Target, a toxin from Pantoea: MTLKISQEAQEDIHDIRRYTAKNWGKAKAIEYILQLQLTMKTLEKSPQLGIERDEIRAGARSFPCGRHIIFYRALADGIVVTAVLGQLQDPKRHL

Starting nanobody, numbered sequentially along the chain: QVQLQESGGGSVQAGGSLTLSCAASGYTSSIRAYGWFRQAPGKENEGVAAIARRIDFTTYADSVKGRFTISRDNAKDTVYLRMNSLKPEDTAIYYCASARSGTMYIDAFDYWGQGTQVTVSS

Computed backbone of the complex, before any changes:
Amino acid sequence: MTLKISQEAQEDIHDIRRYTAKNWGKAKAIEYILQLQLTMKTLEKSPQLGIERDEIRAGARSFPCGRHIIFYRALADGIVVTAVLGQLQDPKRHL
Amino acid sequence: QVQLQESGGGSVQAGGSLTLSCAASGYTSSIRAYGWFRQAPGKENEGVAAIARRIDFTTYADSVKGRFTISRDNAKDTVYLRMNSLKPEDTAIYYCASARSGTMYIDAFDYWGQGTQVTVSS
Repeated sequence: MTLKISQEAQEDIHDIRRYTAKNWGKAKAIEYILQLQLTMKTLEKSPQLGIERDEIRAGARSFPCGRHIIFYRALADGIVVTAVLGQLQDPKRHL
Repeated sequence: QVQLQESGGGSVQAGGSLTLSCAASGYTSSIRAYGWFRQAPGKENEGVAAIARRIDFTTYADSVKGRFTISRDNAKDTVYLRMNSLKPEDTAIYYCASARSGTMYIDAFDYWGQGTQVTVSS
């Protein structure tokens, strides 16, 4: 099983950690990053769980996690995460 | 540093259409997302639409879904907001913004334009 994270997606995750720590503290940031990582592990084992997003790129899929959407492609034995992008939300509201 | 300049604002009757444009200049390779925001008189700034620069991912406020379309032309460093079926409550100053992060919260947008007025009369 292979879980790869592109350089761009690693930067997305880094930015998410910094933003979450700034707004809700380090403990919340660690918890949230673990949630993203666990979700990525689930997708590695079951790549078909995400919604097909061929309009972005052939074979692309997306899966929601918290305040973000994980974008990935299936590999022969796992996935590559290509982006982790947020949605329009008021960051001062906790949900 | 990024500079953003909006254009295309104006007055229109309810039900009408307008298209806003925003040209980015400066260090545009750092841009990860564009957003349109608006502020009506006496109200807080709110997100309207955002688009990722790297992939075709868009998000919209519920109040504009189905009526507004965000798009981009990365070769021109330009983002657009096509506004259809305009309502008086869409009256606001509209701001273009860019972010160095794919986190599309209002606080994540680093650079802002000067704004363009959109007025919708009944």

All structures here are predicted, and every statement about binding comes from computation on them rather than from measurement.

## Round 1: R100S

Arg100, in the nanobody's CDR3, only grazes the target's Asp15. With serine in its place, computed binding is essentially unchanged. Ser100 makes no lasting contact with the target, which suggests that the arginine contributes little despite having an acidic residue nearby. The starting design remains the reference.

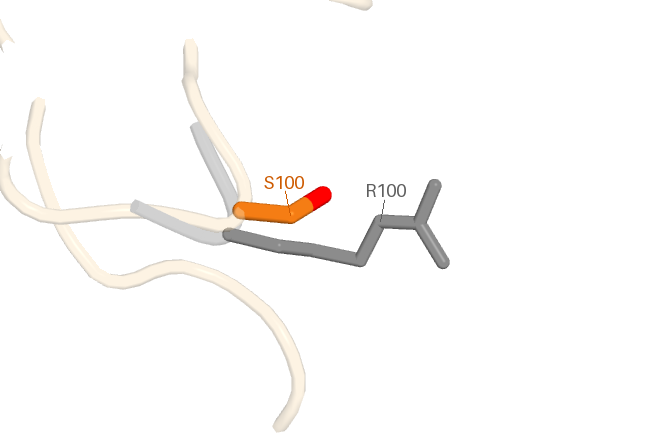
R100S, with no target residue near enough to draw; close-ups show the old side chain in gray, the new one in orange and target residues in blue. In every panel, a dashed line is a polar contact in that particular model; the text counts only contacts that most of the models share.

## Round 2: T103I

Thr103 of CDR3 rests against Tyr19 on a target helix. Changing it to isoleucine makes the modelled interaction much stronger.

Ile103 keeps Tyr19 and also reaches Asp15 and Ile16 of the same helix. Next door, the binder's Met104 picks up the target's Gln87, while its Arg32 loses a salt bridge to Glu11. Isoleucine is branched like threonine but longer and entirely nonpolar, so it probably fills the greasy surface around Ile16 and Tyr19 better, with no hydroxyl to bury. T103I enters the reference.

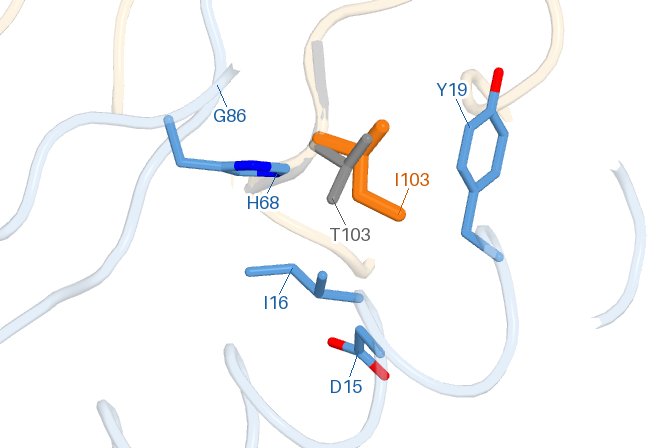
T103I beside target residues Asp15, Ile16 and Tyr19.

## Round 3: A50Y

Ala50 in CDR2 makes marginal contact with the target's Leu88, and this round replaces it with tyrosine. Predicted affinity is far lower. The complex can no longer be modelled reliably, so there are no new contacts to interpret. Possibly the space next to Leu88 suits a methyl group but cannot hold an aromatic ring. Ala50 stays.

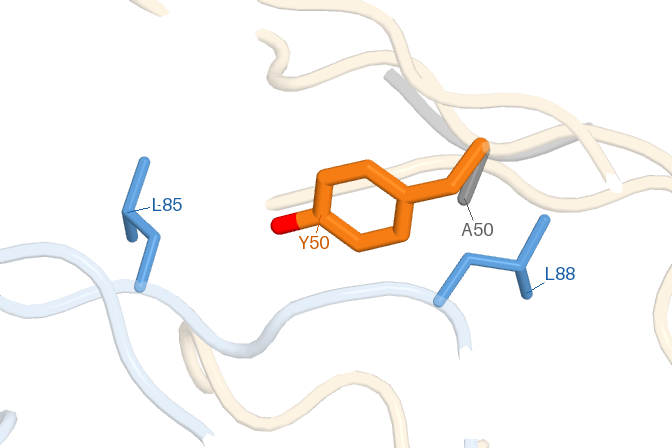
A50Y with the target's Leu85 and Leu88.

## Round 4: D107Y

The CDR3 residue Asp107 lies against the target's Tyr19 and hydrogen-bonds to it. The tyrosine variant is predicted to bind much more weakly, and its placement on the target is uncertain. A compact carboxylate is a good acceptor for a tyrosine hydroxyl, and a bulky ring probably cannot reproduce that geometry. The substitution is dropped.

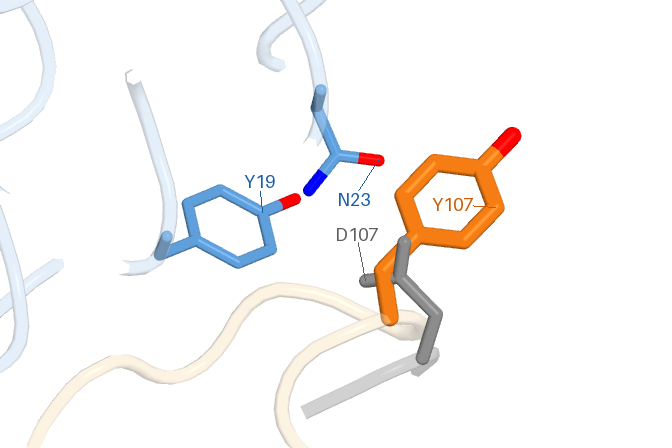
D107Y near target residues Tyr19 and Asn23.

## Round 5: A52T/I103V

Ala52 in CDR2 just brushes the target's Leu85, while Ile103 covers Asp15, Ile16 and Tyr19. They become threonine and valine, respectively, and computed binding goes down sharply.

No dependable binding mode emerges. Threonine may crowd Leu85, or the shorter valine may cover less of the helix, but the effects of the two cannot be separated. Neither is kept.

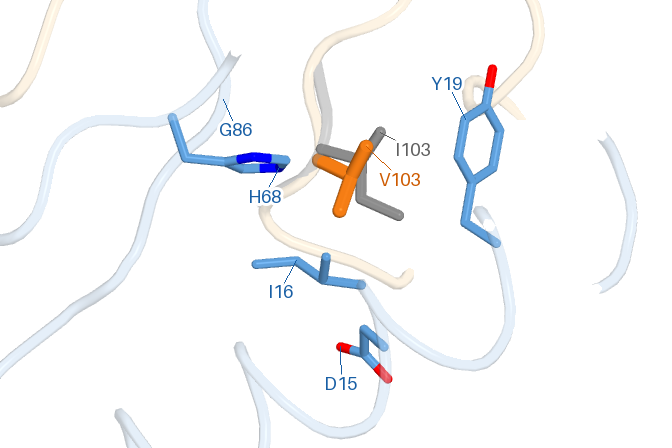
I103V, one of the two substitutions, with the target's Asp15, Ile16 and Tyr19.

## Round 6: R32F

In the reference, Arg32 of CDR1 leans on the target's Glu8 and forms salt bridges with both Glu8 and Asp12. Phenylalanine here leaves the modelled interaction far weaker, without a trustworthy arrangement of the two chains. The likely cause is that an uncharged ring offers nothing to the carboxylates on this acidic face of the helix. Arg32 is retained.

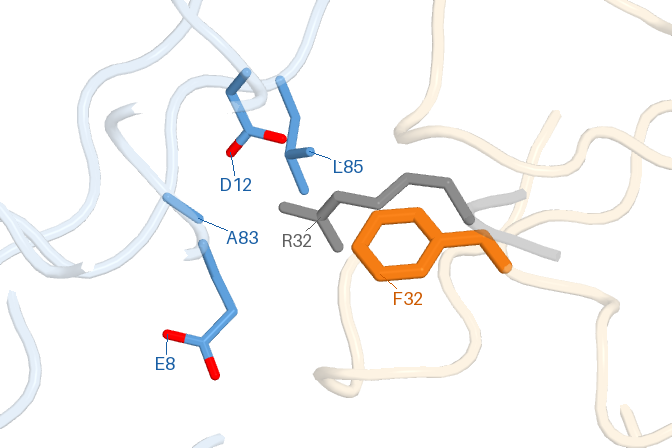
R32F facing Glu8 and Asp12 of the target.

## Round 7: R32K

The same arginine, paired with the target's Glu8 and Asp12, now becomes lysine. Predicted affinity stays about level.

Lys32 forms its salt bridges with Glu11 and Asp15 instead. The helix presents several acidic side chains, and a flexible cation can apparently choose among them. Taken with the phenylalanine result, this suggests that positive charge matters more than the exact partner. The reference keeps arginine.

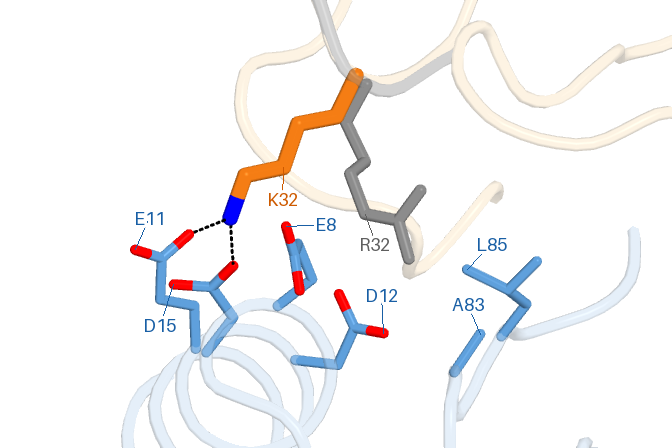
R32K among the target's Glu8, Glu11, Asp12 and Asp15.

## Round 8: G102Y

Gly102 in CDR3 shares a backbone-to-backbone hydrogen bond with the target's Gly86. When tyrosine replaces it, computed binding goes down.

The backbone bond survives, and the new ring sits against the target's Leu85. Elsewhere the binder's Ala50 settles against Leu88, but its Ile55 loses the target's Phe71. Making room for the ring may shift CDR2 off part of its hydrophobic footing, costing more than the added contacts return. Glycine stays.

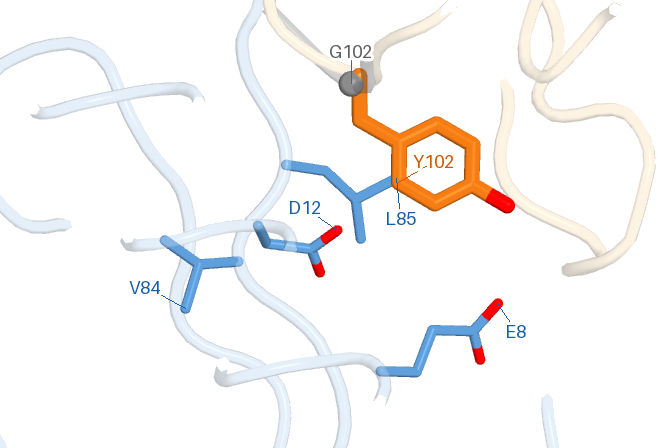
G102Y with target residues Glu8, Asp12, Val84 and Leu85.

## Round 9: F57Y

Phe57 of CDR2 lies on a hydrophobic patch formed by the target's strand residues Ile69, Phe71 and Leu85. With tyrosine there, the nanobody is predicted to bind more tightly.

Tyr57 preserves all three contacts and adds a hydrogen bond to the backbone of the target's Gly86. The gain plausibly comes from the hydroxyl, which finds a polar partner at the edge of the patch while the ring keeps its place. F57Y joins T103I in the reference.

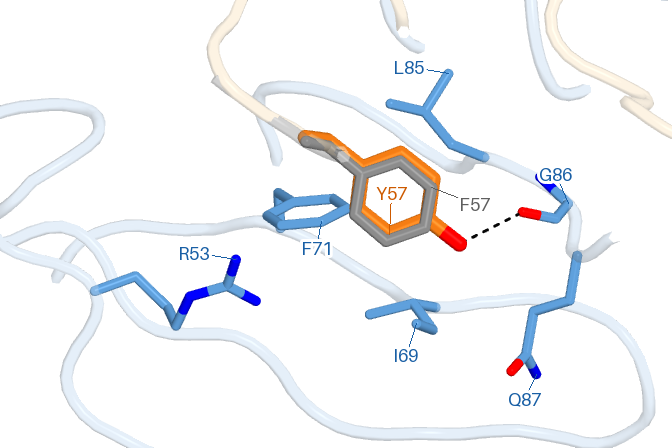
F57Y against the target's Ile69, Phe71, Leu85 and Gly86.

## Round 10: S101T/I103F

Both positions are in CDR3, where Ser101 touches the target's Asp15 and Ile103 touches Asp15, Ile16 and Tyr19. Enlarging them to threonine and phenylalanine gives a much lower predicted affinity.

Thr101 still meets Asp15, and Phe103 adds His68 to the isoleucine's partners. Further along the loop, the binder's Tyr105 gives up its contact and hydrogen bond with Asp90, instead touching Tyr19 and Arg67 and hydrogen-bonding to His68. The binder's Asp107 no longer lies against Tyr19. The extra bulk may push CDR3 into a poorer arrangement, though neither substitution can be blamed individually. Both are discarded.

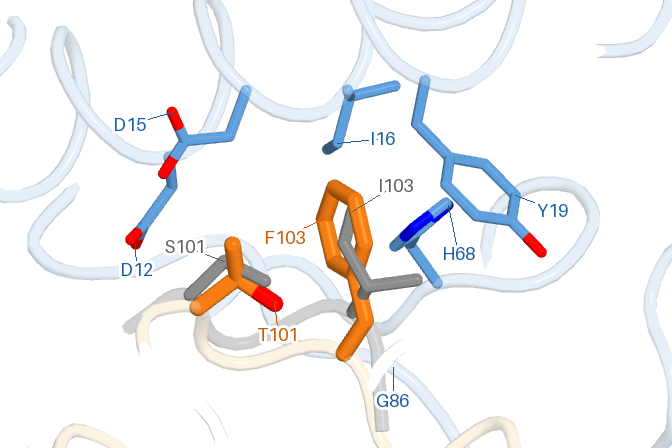
S101T/I103F with target residues including Asp15, Ile16, Tyr19 and His68.

## Round 11: R54S/Y105R

Arg54 in CDR2 rests against the target's Glu8. Tyr105 in CDR3 runs along the target's Gln89, Asp90 and Pro91 and hydrogen-bonds to Asp90. With serine at 54 and arginine at 105, the modelled interaction gets stronger.

Ser54 hydrogen-bonds to Glu8. Arg105 forms a salt bridge with Asp90, hydrogen-bonds to the backbone of Gln87 and lies against Tyr19, although it also comes close to the like-charged Arg67 of the target. Meanwhile the binder's Arg32 regains its contact with Glu8 and its salt bridges to Glu8 and Asp12.

The smaller serine may leave the acidic helix more open to Arg32, and the new interactions of Arg105 may outweigh any repulsion. The credit belongs to the pair, and both are carried into the reference.

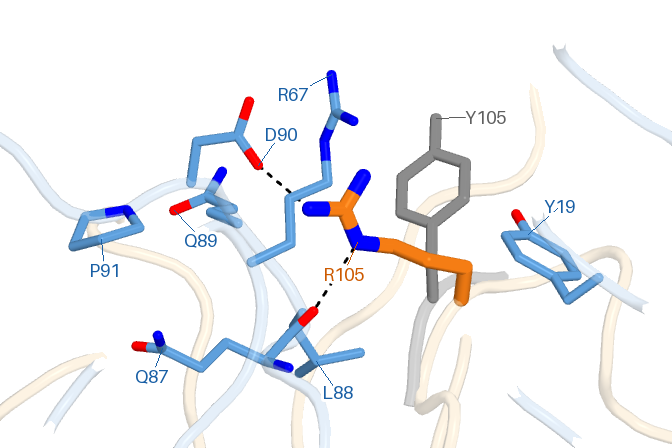
Y105R, one of the two substitutions, amid the target's Tyr19, Arg67, Gln87 and Asp90.

## Round 12: S101A/M104S

Ser101 sits against the target's Asp15, and Met104 stretches over Leu85, Gly86 and Gln87. Alanine and serine take their respective places. Computed binding falls steeply, and the prediction does not settle on a credible complex.

Serine is too short to cover the surface that methionine does, which could explain the drop, but the missing hydroxyl at 101 may also matter. The reference is unchanged.

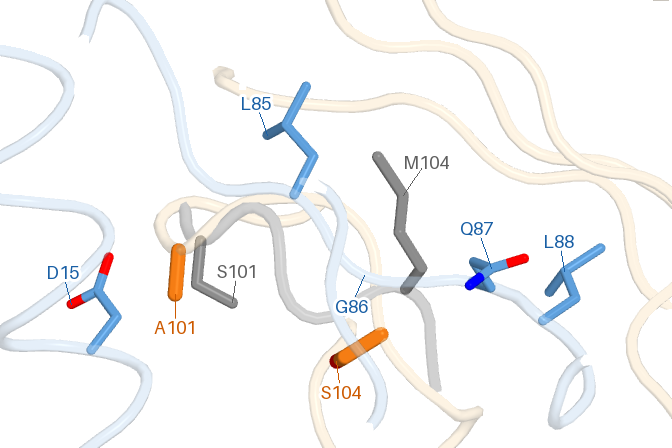
S101A/M104S overlaid on the reference pose, with target residues Asp15 and Leu85 through Leu88.

## Round 13: R32S/Y57F

Arg32 holds salt bridges to the target's Glu8 and Asp12, while Tyr57 covers Ile69, Phe71, Leu85 and Gly86 and hydrogen-bonds to the Gly86 backbone. A design with serine at 32 and phenylalanine restored at 57 is predicted to bind far more weakly.

Its contacts cannot be assigned reliably. Round 9 suggests that removing the tyrosine hydroxyl carries a cost, and rounds 6 and 7 suggest the same of removing the charge at 32, so both probably contribute. Neither goes forward.

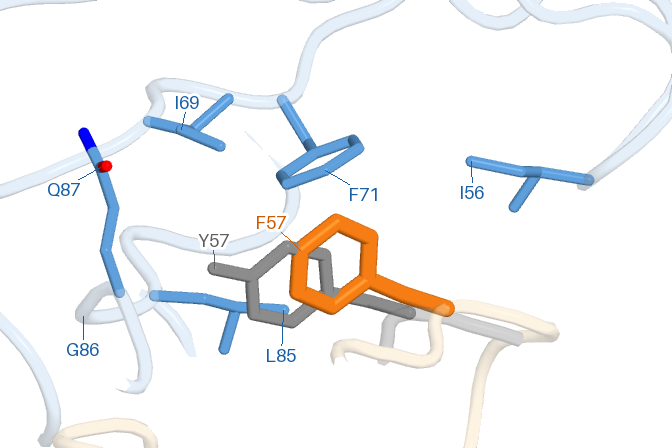
Y57F, one of the two substitutions, near the target's Ile69, Phe71, Leu85 and Gly86.

## Round 14: R32P/I103R

Proline replaces Arg32, the partner of the target's Glu8 and Asp12, and arginine replaces Ile103, which now contacts Ile16 and Tyr19. The modelled interaction becomes much weaker, with no well-defined docking.

The pair takes a cation away from an acidic surface and puts one on a largely nonpolar surface. Either mismatch could be responsible, and both are set aside.

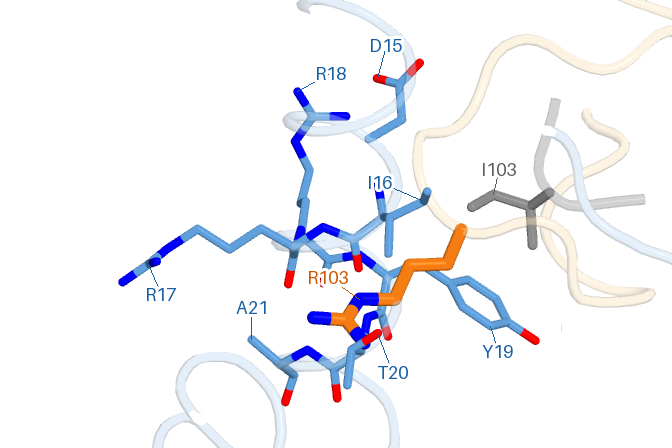
I103R overlaid on the reference pose, beside target residues Asp15 through Ala21.

## Round 15: R100I

Arg100, still only skimming the target's Asp15, is changed to isoleucine. Computed binding hardly moves. Ile100 has the same faint contact with Asp15. Charged, small polar and hydrophobic side chains have now fared alike here, as would be expected of a position at the margin of the interface. Arginine remains in the reference.

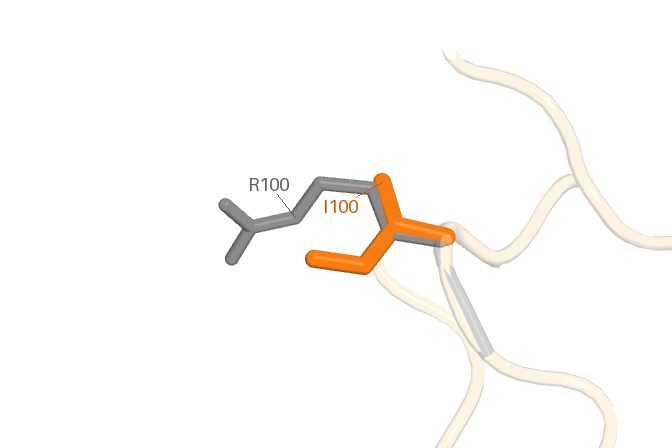
R100I, with no target residue close enough to be shown.

## Round 16: R105P

Arg105 pairs with the target's Asp90, hydrogen-bonds to the Gln87 backbone and contacts Tyr19, all while sitting near Arg67. Predicted affinity is lower with proline.

Pro105 makes only glancing contact with Tyr19 and Gln87. The binder's framework residue Asp62 also loses a backbone hydrogen bond with Gln89, and its Ala108 loses Tyr19. Proline cannot supply the arginine's polar interactions and may bend the loop differently; relief from the repulsion with Arg67 apparently does not compensate. Arg105 is kept.

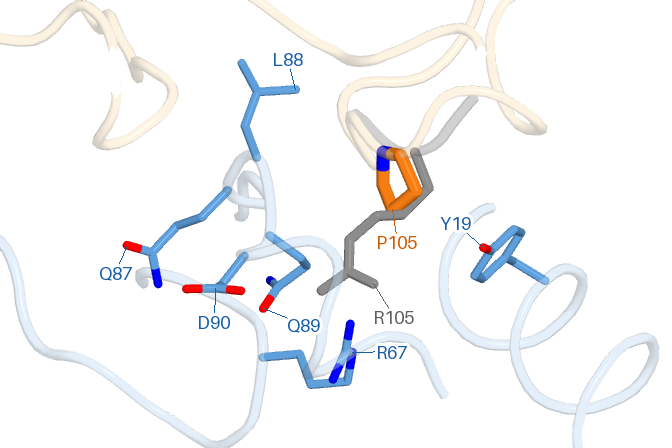
R105P with the target's Tyr19, Arg67, Gln87 and Asp90.

## Round 17: R32L/I103P

Arg32, salt-bridged to the target's Glu8 and Asp12, becomes leucine, and Ile103, set against Ile16 and Tyr19, becomes proline. Computed binding drops a long way, and the structure is too uncertain to read contacts from.

Leucine cannot pair with the acidic residues, and proline both shortens the side chain at 103 and constrains the CDR3 backbone. Their separate effects are unknown, and neither is adopted.

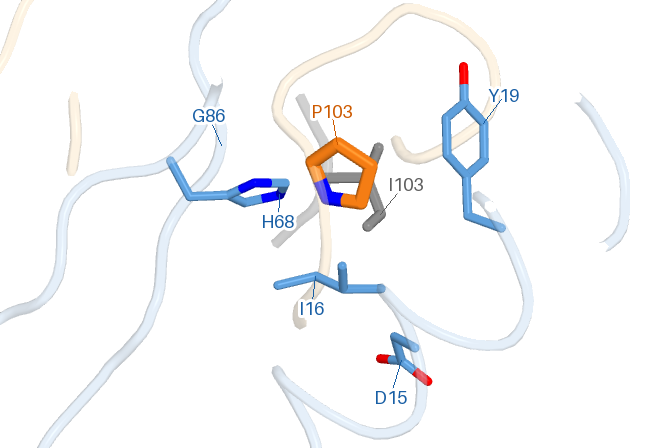
I103P, one of the two substitutions, next to target residues Asp15, Ile16 and Tyr19.

## The best design and what the target favors

The best design is the reference from round 11, carrying R54S/F57Y/T103I/Y105R. It has a confidently modelled interface and is predicted to bind far more tightly than the starting nanobody.

Final sequence: QVQLQESGGGSVQAGGSLTLSCAASGYTSSIRAYGWFRQAPGKENEGVAAIARSIDYTTYADSVKGRFTISRDNAKDTVYLRMNSLKPEDTAIYYCASARSGIMRIDAFDYWGQGTQVTVSS

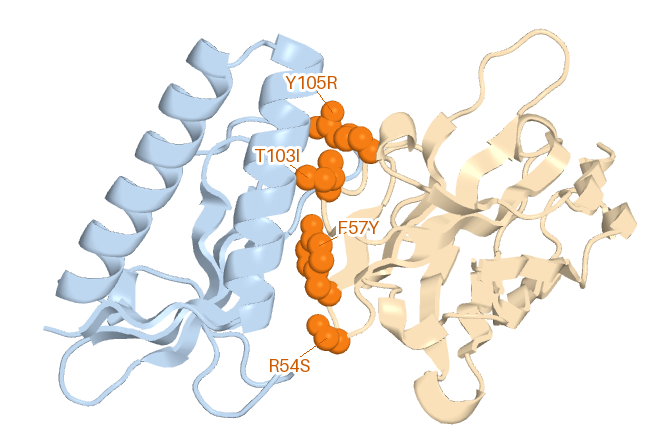
The final complex, with the target in pale blue, the nanobody in pale orange and the side chains that differ from the start as orange spheres.

Along the target's helix, the predictions favor matching the chemistry of each stretch. The acidic residues from Glu8 to Asp15 call for a cation at binder position 32, either arginine or lysine; every design without one has much lower predicted affinity, though most carry a second substitution. Ile16 and Tyr19 suit isoleucine at 103, which clearly outperforms threonine. Valine, phenylalanine, arginine and proline there appear only in poorly faring pairs. Tyr19 also favors the hydrogen-bonding Asp107 over an aromatic replacement.

On the target's Ile69, Phe71 and Leu85, the models favor nonpolar cover from the binder's Ile55 and Tyr57, with Met104 extending it from Leu85 onto the adjoining loop. That loop offers backbone hydrogen bonds: Gly86 to the binder's Tyr57 and Gly102, Gln87 to Arg105, and Leu88 to Thr59. Arg105, which also pairs with the target's Asp90, is favored together with Ser54, which bonds to Glu8.

The predictions argue against a bulky ring at binder positions 50, 102 or 107, proline at 105, and loss of the charge at 32. Position 100 tolerates every side chain tried and offers no computed gain.